# Reading a nanobody interface with an acyl carrier protein

The target is an acyl carrier protein from Lactobacillaceae, a small protein of the kind that carries growing chains during fatty acid synthesis.

Target sequence: MTRAEIFDKIADIIADRFETDRDQINEQLNFKKDLDADSIDFVEFVLELEDTFNAEISDEDAEKLMTVGEVVDYIVAHQTEDK

The binder is a nanobody (VHH) of 126 residues.

Starting sequence: EVQLVESGGGLVQAGDSLRLSCTASGRIDDRYPMAWFRQAPGKEREFVSVIYRRLSPTDYADSVRGRFSISADSAKNTVYLQMNSLKPEDTAVYYCAVAVSPHYRGYLSESAYDHWGQGTQVTVSS

Predicted complex (target, then binder):
Amino acid sequence: MTRAEIFDKIADIIADRFETDRDQINEQLNFKKDLDADSIDFVEFVLELEDTFNAEISDEDAEKLMTVGEVVDYIVAHQTEDK
Amino acid sequence: EVQLVESGGGLVQAGDSLRLSCTASGRIDDRYPMAWFRQAPGKEREFVSVIYRRLSPTDYADSVRGRFSISADSAKNTVYLQMNSLKPEDTAVYYCAVAVSPHYRGYLSESAYDHWGQGTQVTVSS
């Protein structure tokens, strides 16, 4: 998938899960600061990312993902690895 | 098939503590939440607490927040509910539940959970 396609999928998940207007979602968007996501919101988001992209995201890596852009970069970097 | 067994219920006095255990047979995918629900006589089953073993987040019903604590021991396939400062209103059958299929919201709802234990009675007298 292209980086733009990955961003679009992630943005759609965020818009639905956090009930946020799609046009407010950009790469600088912060889950805790901008979406007021609690820890359960975030873990469910991580699990949805794993299912959507057929990925495994360790808890250590997940704890470092603060913004939409960081999530996109993570998926881009890991889609080239064998799962 | 996953089977859940609750234990630790009993008759106690108001102000006492109890610790419930829920042990699962077989392997449970650590991506899915485990929860406690309770049902008092004549009432619908209500959410008590949830834990995700990924990133270890928890949540609680407002009526028990600050008094109950949920924890997990993944090595033993067991979830615990520590119940402190028990009140007569906490009298209920307590059920353990686990989801075994993907879902992304609704941990407060009974429908989010695919497997349920038989329940353990907790009775709190004044």

The site is mostly helical. It combines the target's hydrophobic I40, F42, V43, V46 and L47 with many acidic residues, including D16, E44, E48, E50, D51 and D59, and the basic R17. The starting binder meets it with R31 from CDR1, Y52, R54, L55 and P57 from CDR2, and Y104, R105 and Y107 from CDR3.

Every structure and outcome here is computed, and none comes from a binding experiment. Each round alters the running best and is compared with it. Numbering runs sequentially along each chain rather than following an antibody scheme, and all substitutions are in the binder.

## Round 1: R53I

What happens when isoleucine replaces this CDR2 arginine?

Result: R53I is predicted to be tolerated, with essentially no change. Both side chains only graze the target's D59. The arginine makes no salt bridge, so its charge seems to contribute little despite the acidic surface nearby. The starting design remains the running best.

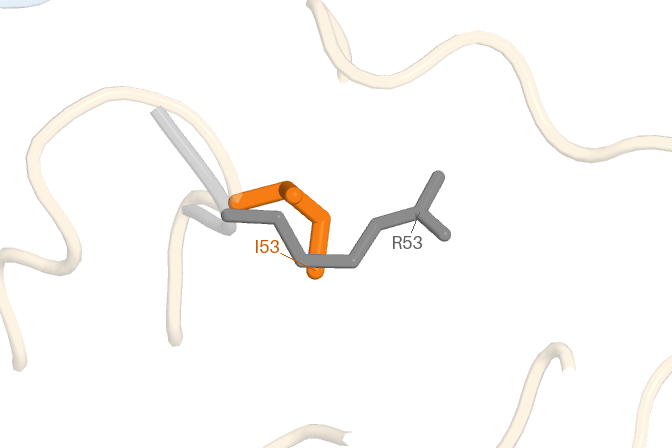
R53I is shown with no target residue near enough to draw; in close-ups, old side chains are gray, new ones orange and target residues blue. Each close-up shows one of several predicted models, with close polar atoms joined by dashes; some don't hold up in repeat predictions, and the text doesn't count them.

## Round 2: P102T and Y104D

How does CDR3 respond to threonine for proline, together with aspartate for tyrosine?

Result: Predicted binding stays about level, and the pair is not carried forward. Y104 rests against the target's E48 and hydrogen-bonds to D51, whereas the shorter D104 only brushes R17 and E44. Meanwhile T102 packs against the target's L47, where proline merely skims D51. The binder's R31 and R105 also gain salt bridges to the target's E50 and D38, respectively. These gains may offset the missing tyrosine.

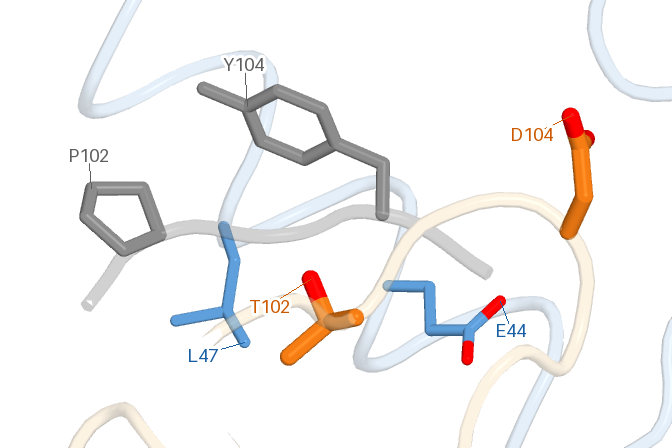
P102T and Y104D appear with target E44 and L47, the old binder overlaid on the new pose.

## Round 3: P57A and H103S

What follows from alanine at 57 in CDR2 and serine at 103 in CDR3?

Result: The pair is predicted to be advantageous and becomes the running best. A57 covers the same target residues as proline: S39, I40 and V43. Neither histidine nor serine at 103 holds a steady contact. Elsewhere, the binder's D59 now packs against the target's I40, and the binder's R105 gains packing and a salt bridge with the target's D16. The loops may settle differently, but neither substitution can be credited alone.

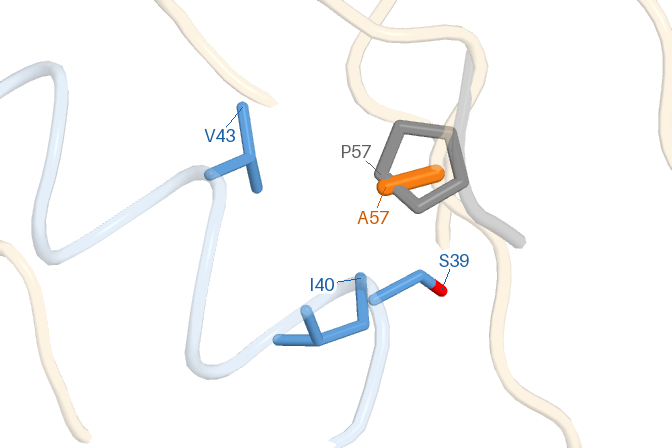
P57A is shown beside target S39, I40 and V43.

## Round 4: A99D

What is the effect of an aspartate near the start of CDR3?

Result: This variant is predicted to bind more tightly, so A99D is kept. Position 99 has no lasting target contact before or after. However, the binder's L55 adds packing with the target's V46, and Y104 with the target's E44. The binder's R105 gains a salt bridge to the target's E48 while losing its packing on D16. The benefit looks indirect, perhaps arising from how CDR3 is supported.

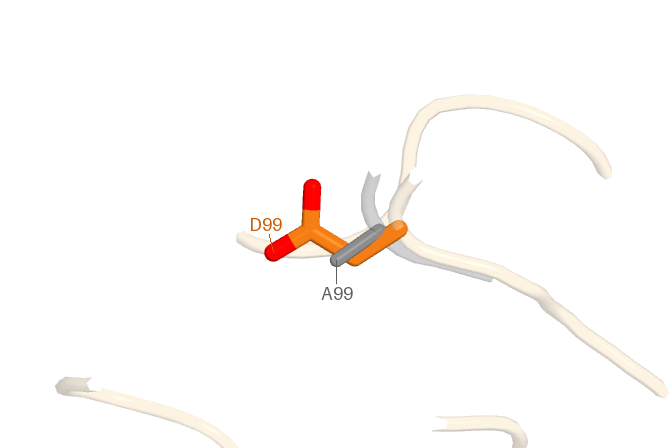
A99D is shown with no target residue close enough to draw.

## Round 5: R31Y and Y107D

How does the design fare with tyrosine at 31 in CDR1 and aspartate at 107 in CDR3?

Result: The combination is predicted to be severely damaging and is discarded. In the running best, R31 lies against the target's L47 and forms a salt bridge with D51, while Y107 covers the target's I40. The variant cannot be placed reliably on the target. Tyrosine cannot supply that salt bridge, and aspartate is a poor partner for isoleucine, so either change could be responsible.

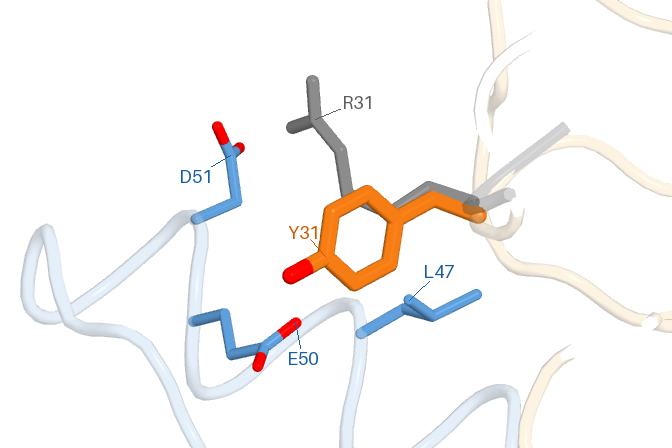
R31Y appears with target L47, E50 and D51.

## Round 6: Y104E

What does glutamate do in place of this CDR3 tyrosine?

Result: Y104E is predicted to bind more weakly and is set aside. In the running best, Y104 packs against the target's E44, L47, E48 and D51, with a hydrogen bond to D51 and a backbone hydrogen bond involving R17. Glutamate keeps none of these steadily, and neighboring R105 loses its salt bridges to the target's D16 and E48.

Losing the ring probably matters, and charge repulsion may add to the cost. Aspartate is tolerated here in round 2, but alongside P102T and in an earlier design where the tyrosine has fewer contacts.

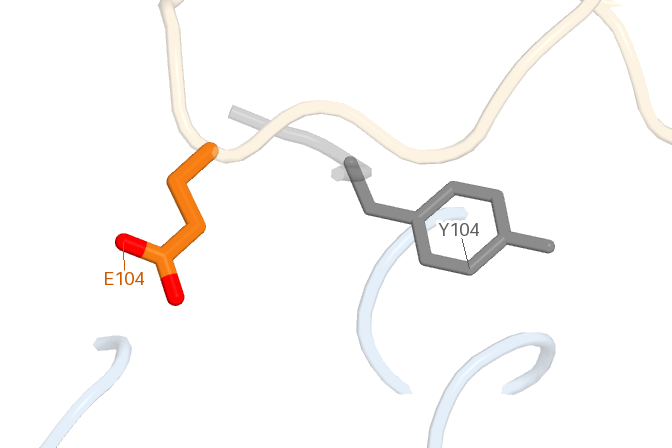
Y104E is shown with the old binder overlaid on the new pose and no target residue in drawing range.

## Round 7: Y52M

How does methionine compare with tyrosine at this CDR2 position?

Result: Much weaker binding is predicted, and Y52 stays. The tyrosine spans the target's I40, V43, E44 and L47 and hydrogen-bonds to E44. With methionine, the model finds no dependable binding arrangement. A flexible hydrophobic chain apparently cannot stand in for a flat ring with a hydroxyl group.

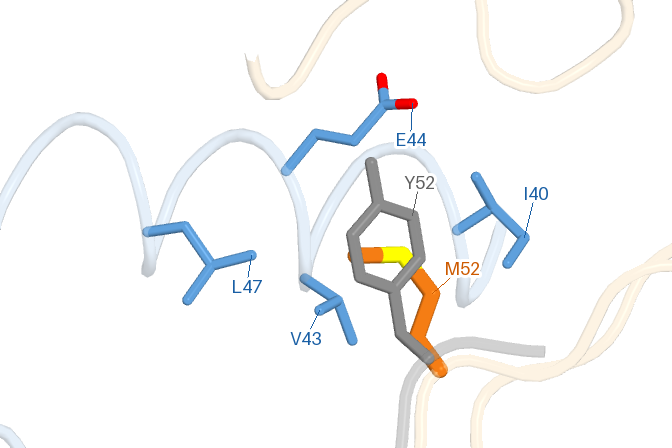
Y52M is shown among target I40, V43, E44 and L47.

## Round 8: T58K and Y104R

What comes of adding positive charges to both CDR2 and CDR3?

Result: Together they are predicted to be damaging, leaving the running best unchanged. Lysine at 58, like threonine, only skims the target's S39 and I40. R104 forms a salt bridge with the target's E48, but sits near the like-charged R17 and lacks the tyrosine's packing and hydrogen bonds. The binder's R105 also loses its own bridge to E48, so the new bridge looks like an exchange rather than a gain.

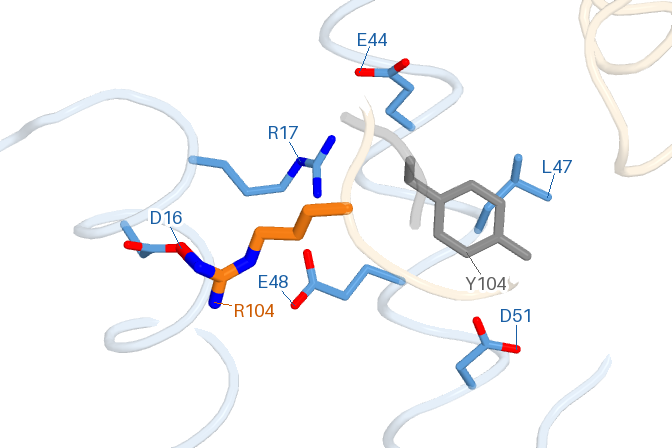
Y104R appears with target D16, R17, E44, L47, E48 and D51.

## Round 9: Y52N and R105Q

What happens with amide side chains at 52 in CDR2 and 105 in CDR3?

Result: The variant is predicted to bind far more weakly and is dropped. Its position on the target is uncertain. Asparagine is too small to reproduce the packing of Y52. Neutral glutamine cannot form the salt bridges that R105 makes to the target's D16 and E48, although it removes a positive charge from beside R17. Since Y52M alone is so costly, this round cannot establish how much R105 matters.

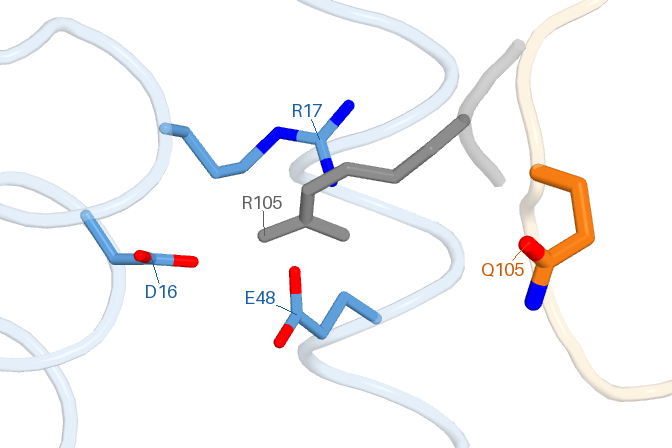
R105Q is shown with target D16, R17 and E48, the variant overlaid on the earlier design's pose.

## Round 10: Y52L and Y104S

How does the binder respond when these two tyrosines become leucine and serine?

Result: Heavy damage is predicted, and neither substitution is kept. No credible bound arrangement emerges. Both tyrosines normally pack against the target's E44 and L47, and each hydrogen-bonds to an acidic residue. Leucine has no hydroxyl, and serine has one but little reach. Their separate costs cannot be read from this pair.

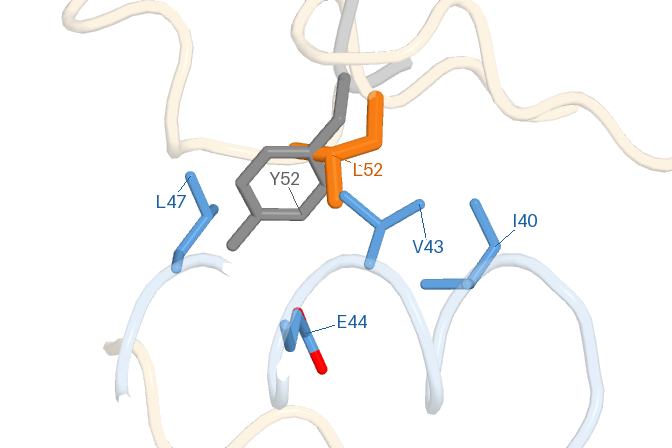
Y52L appears beside target I40, V43, E44 and L47.

## Round 11: T58A

What is the effect of trimming this CDR2 threonine to alanine?

Result: T58A is predicted to be tolerated, with no clear gain, and is not adopted. Either residue makes only glancing contact with the target's S39 and I40. The binder's Y104 loses its packing against the target's D51 without evident cost. Position 58 appears peripheral.

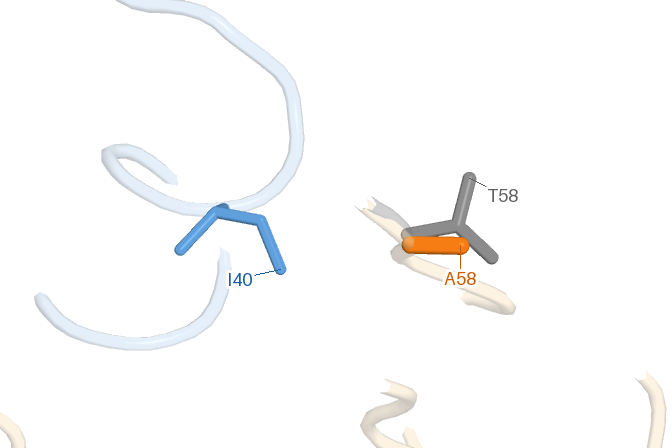
T58A is shown next to target I40.

## Round 12: Y52L

What does leucine at 52 do on its own?

Result: Y52L is predicted to bind much more weakly, so the running best stands. Again the binder cannot be positioned with confidence, which shows that this substitution suffices for a loss like that in round 10. Leucine suits the target's I40, V43 and L47 chemically, but lacks the ring and cannot hydrogen-bond to E44 through its side chain. Which feature matters more is unresolved.

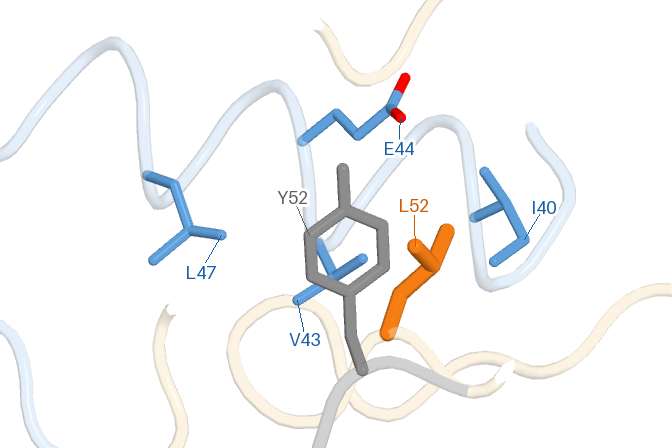
Y52L is shown with target I40, V43, E44 and L47, the variant overlaid on the earlier design's pose.

## Round 13: L55H and A57S

What follows when histidine and serine make CDR2 more polar?

Result: This pair is predicted to be strongly damaging and is not retained. L55 normally nestles among the target's F42, V43, V46, D59, A62 and E63, while A57 lies against S39, I40 and V43. The variant has no well-defined placement. Polar groups plausibly suit these partly hydrophobic surfaces poorly, though the two effects are not separated.

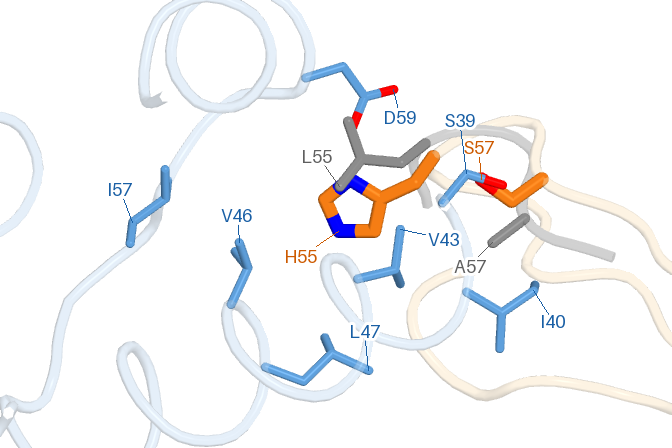
L55H and A57S appear with target S39, I40, V43, V46, L47, I57 and D59.

## Round 14: Y104R

How does arginine at 104 behave without T58K?

Result: Weaker binding is predicted, and Y104 is kept. The arginine holds no steady contact, so the salt bridge of round 8 does not recur. The binder's R105 loses its bridges to the target's D16 and E48, and the binder's R54 stops packing against the target's L47. With both glutamate and arginine faring poorly, the tyrosine's shape and hydrogen bonding seem more useful than either charge.

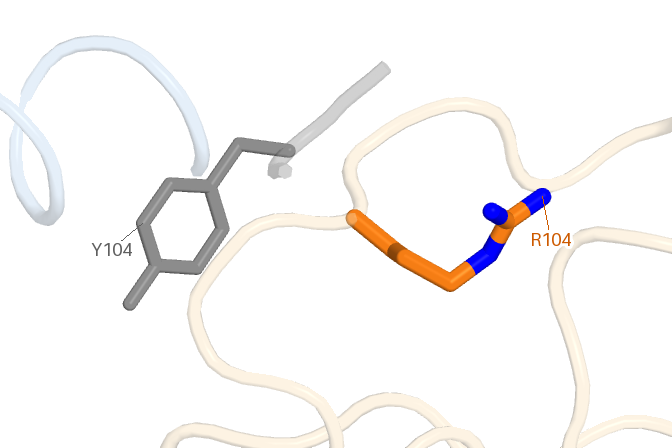
Y104R is shown with the old binder overlaid on the new pose and no target residue near enough to draw.

## Round 15: A57W

What happens when tryptophan replaces this CDR2 alanine?

Result: A57W is predicted to be highly damaging and is discarded. Alanine sits against the target's S39, I40 and V43, as proline does in the starting design, but the tryptophan variant yields no trustworthy complex. The likely explanation is that this spot has room for a compact residue but not a double ring.

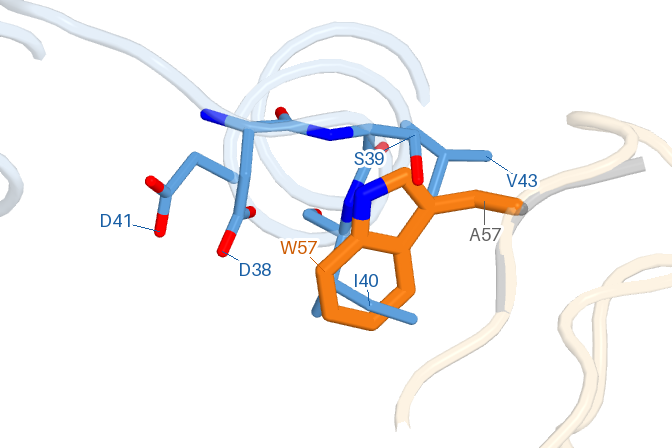
A57W appears with target D38, S39, I40, D41 and V43, the variant overlaid on the earlier design's pose.

## Round 16: L55A

What does shortening this CDR2 leucine to alanine do?

Result: The variant is predicted to bind far more weakly, and L55 stays. Alanine preserves the backbone hydrogen bond to the target's D59 but loses all the packing with F42, V43, V46, D59, A62 and E63. Packing also disappears between binder R54 and target D59, and between binder D59 and target I40. The leucine side chain therefore looks like an anchor for the loop.

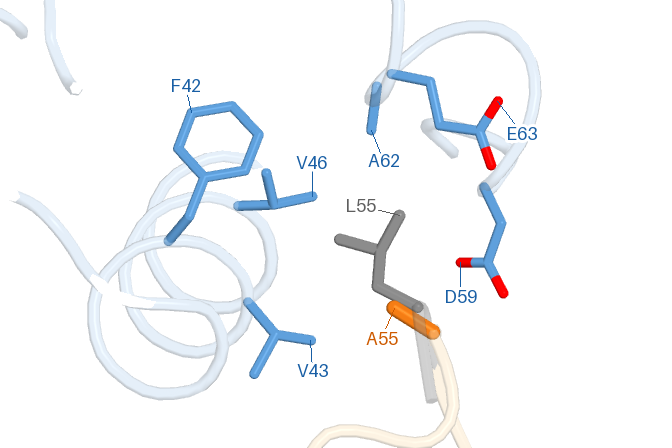
L55A is shown among target F42, V43, V46, D59, A62 and E63.

## Round 17: L108G

How does the design respond to glycine in place of this CDR3 leucine?

Result: L108G is predicted to be advantageous and becomes the running best. Neither residue makes a steady target contact, so the contacts do not explain the gain. Glycine's backbone freedom might help the loop adopt its bound shape.

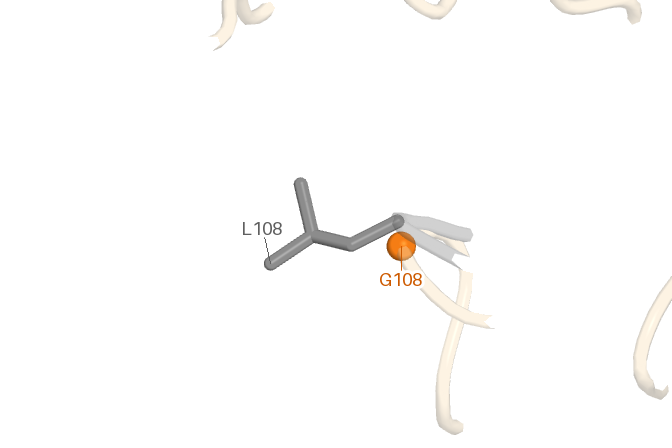
L108G is shown with no target residue within drawing range.

## The best design

The overall best carries P57A, A99D, H103S and L108G. It is predicted to bind much more tightly than the starting design, and its interface is modelled with confidence. Of the four altered positions, only 57 steadily touches the target.

Final sequence: EVQLVESGGGLVQAGDSLRLSCTASGRIDDRYPMAWFRQAPGKEREFVSVIYRRLSATDYADSVRGRFSISADSAKNTVYLQMNSLKPEDTAVYYCAVDVSPSYRGYGSESAYDHWGQGTQVTVSS

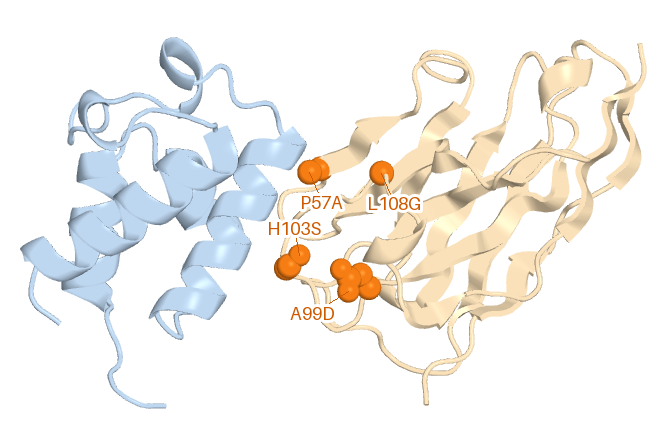
The final complex is shown with the target pale blue, the binder pale orange and the side chains that differ from the start as orange spheres.

## What this target wants from a binder

The predictions favor a close fit to the target's hydrophobic patch. In the binder, that means tyrosine at 52 to span I40, V43 and L47 and hydrogen-bond to E44, leucine at 55 to fill the space by F42 and V46, and a compact residue such as alanine at 57. Tyrosine is also favored at 104, where it combines packing with a hydrogen bond to the target's D51.

Around this core, the modelled interface pairs binder arginines with target acids: R31 with D51, R54 with E50 and D59, and R105 with D16 and E48. The binder's Y107 covers the target's I40. None of these four is changed alone, so their individual importance is less certain.

The predictions argue against aliphatic replacements at binder position 52, shrinking 55, bulk at 57, making 55 and 57 polar together, and a lone swap to either charge at 104. Positions 53 and 58 appear permissive. With the contact residues preserved, the predictions favor adjusting CDR3 positions that have no steady contact of their own, as with aspartate at 99 and glycine at 108.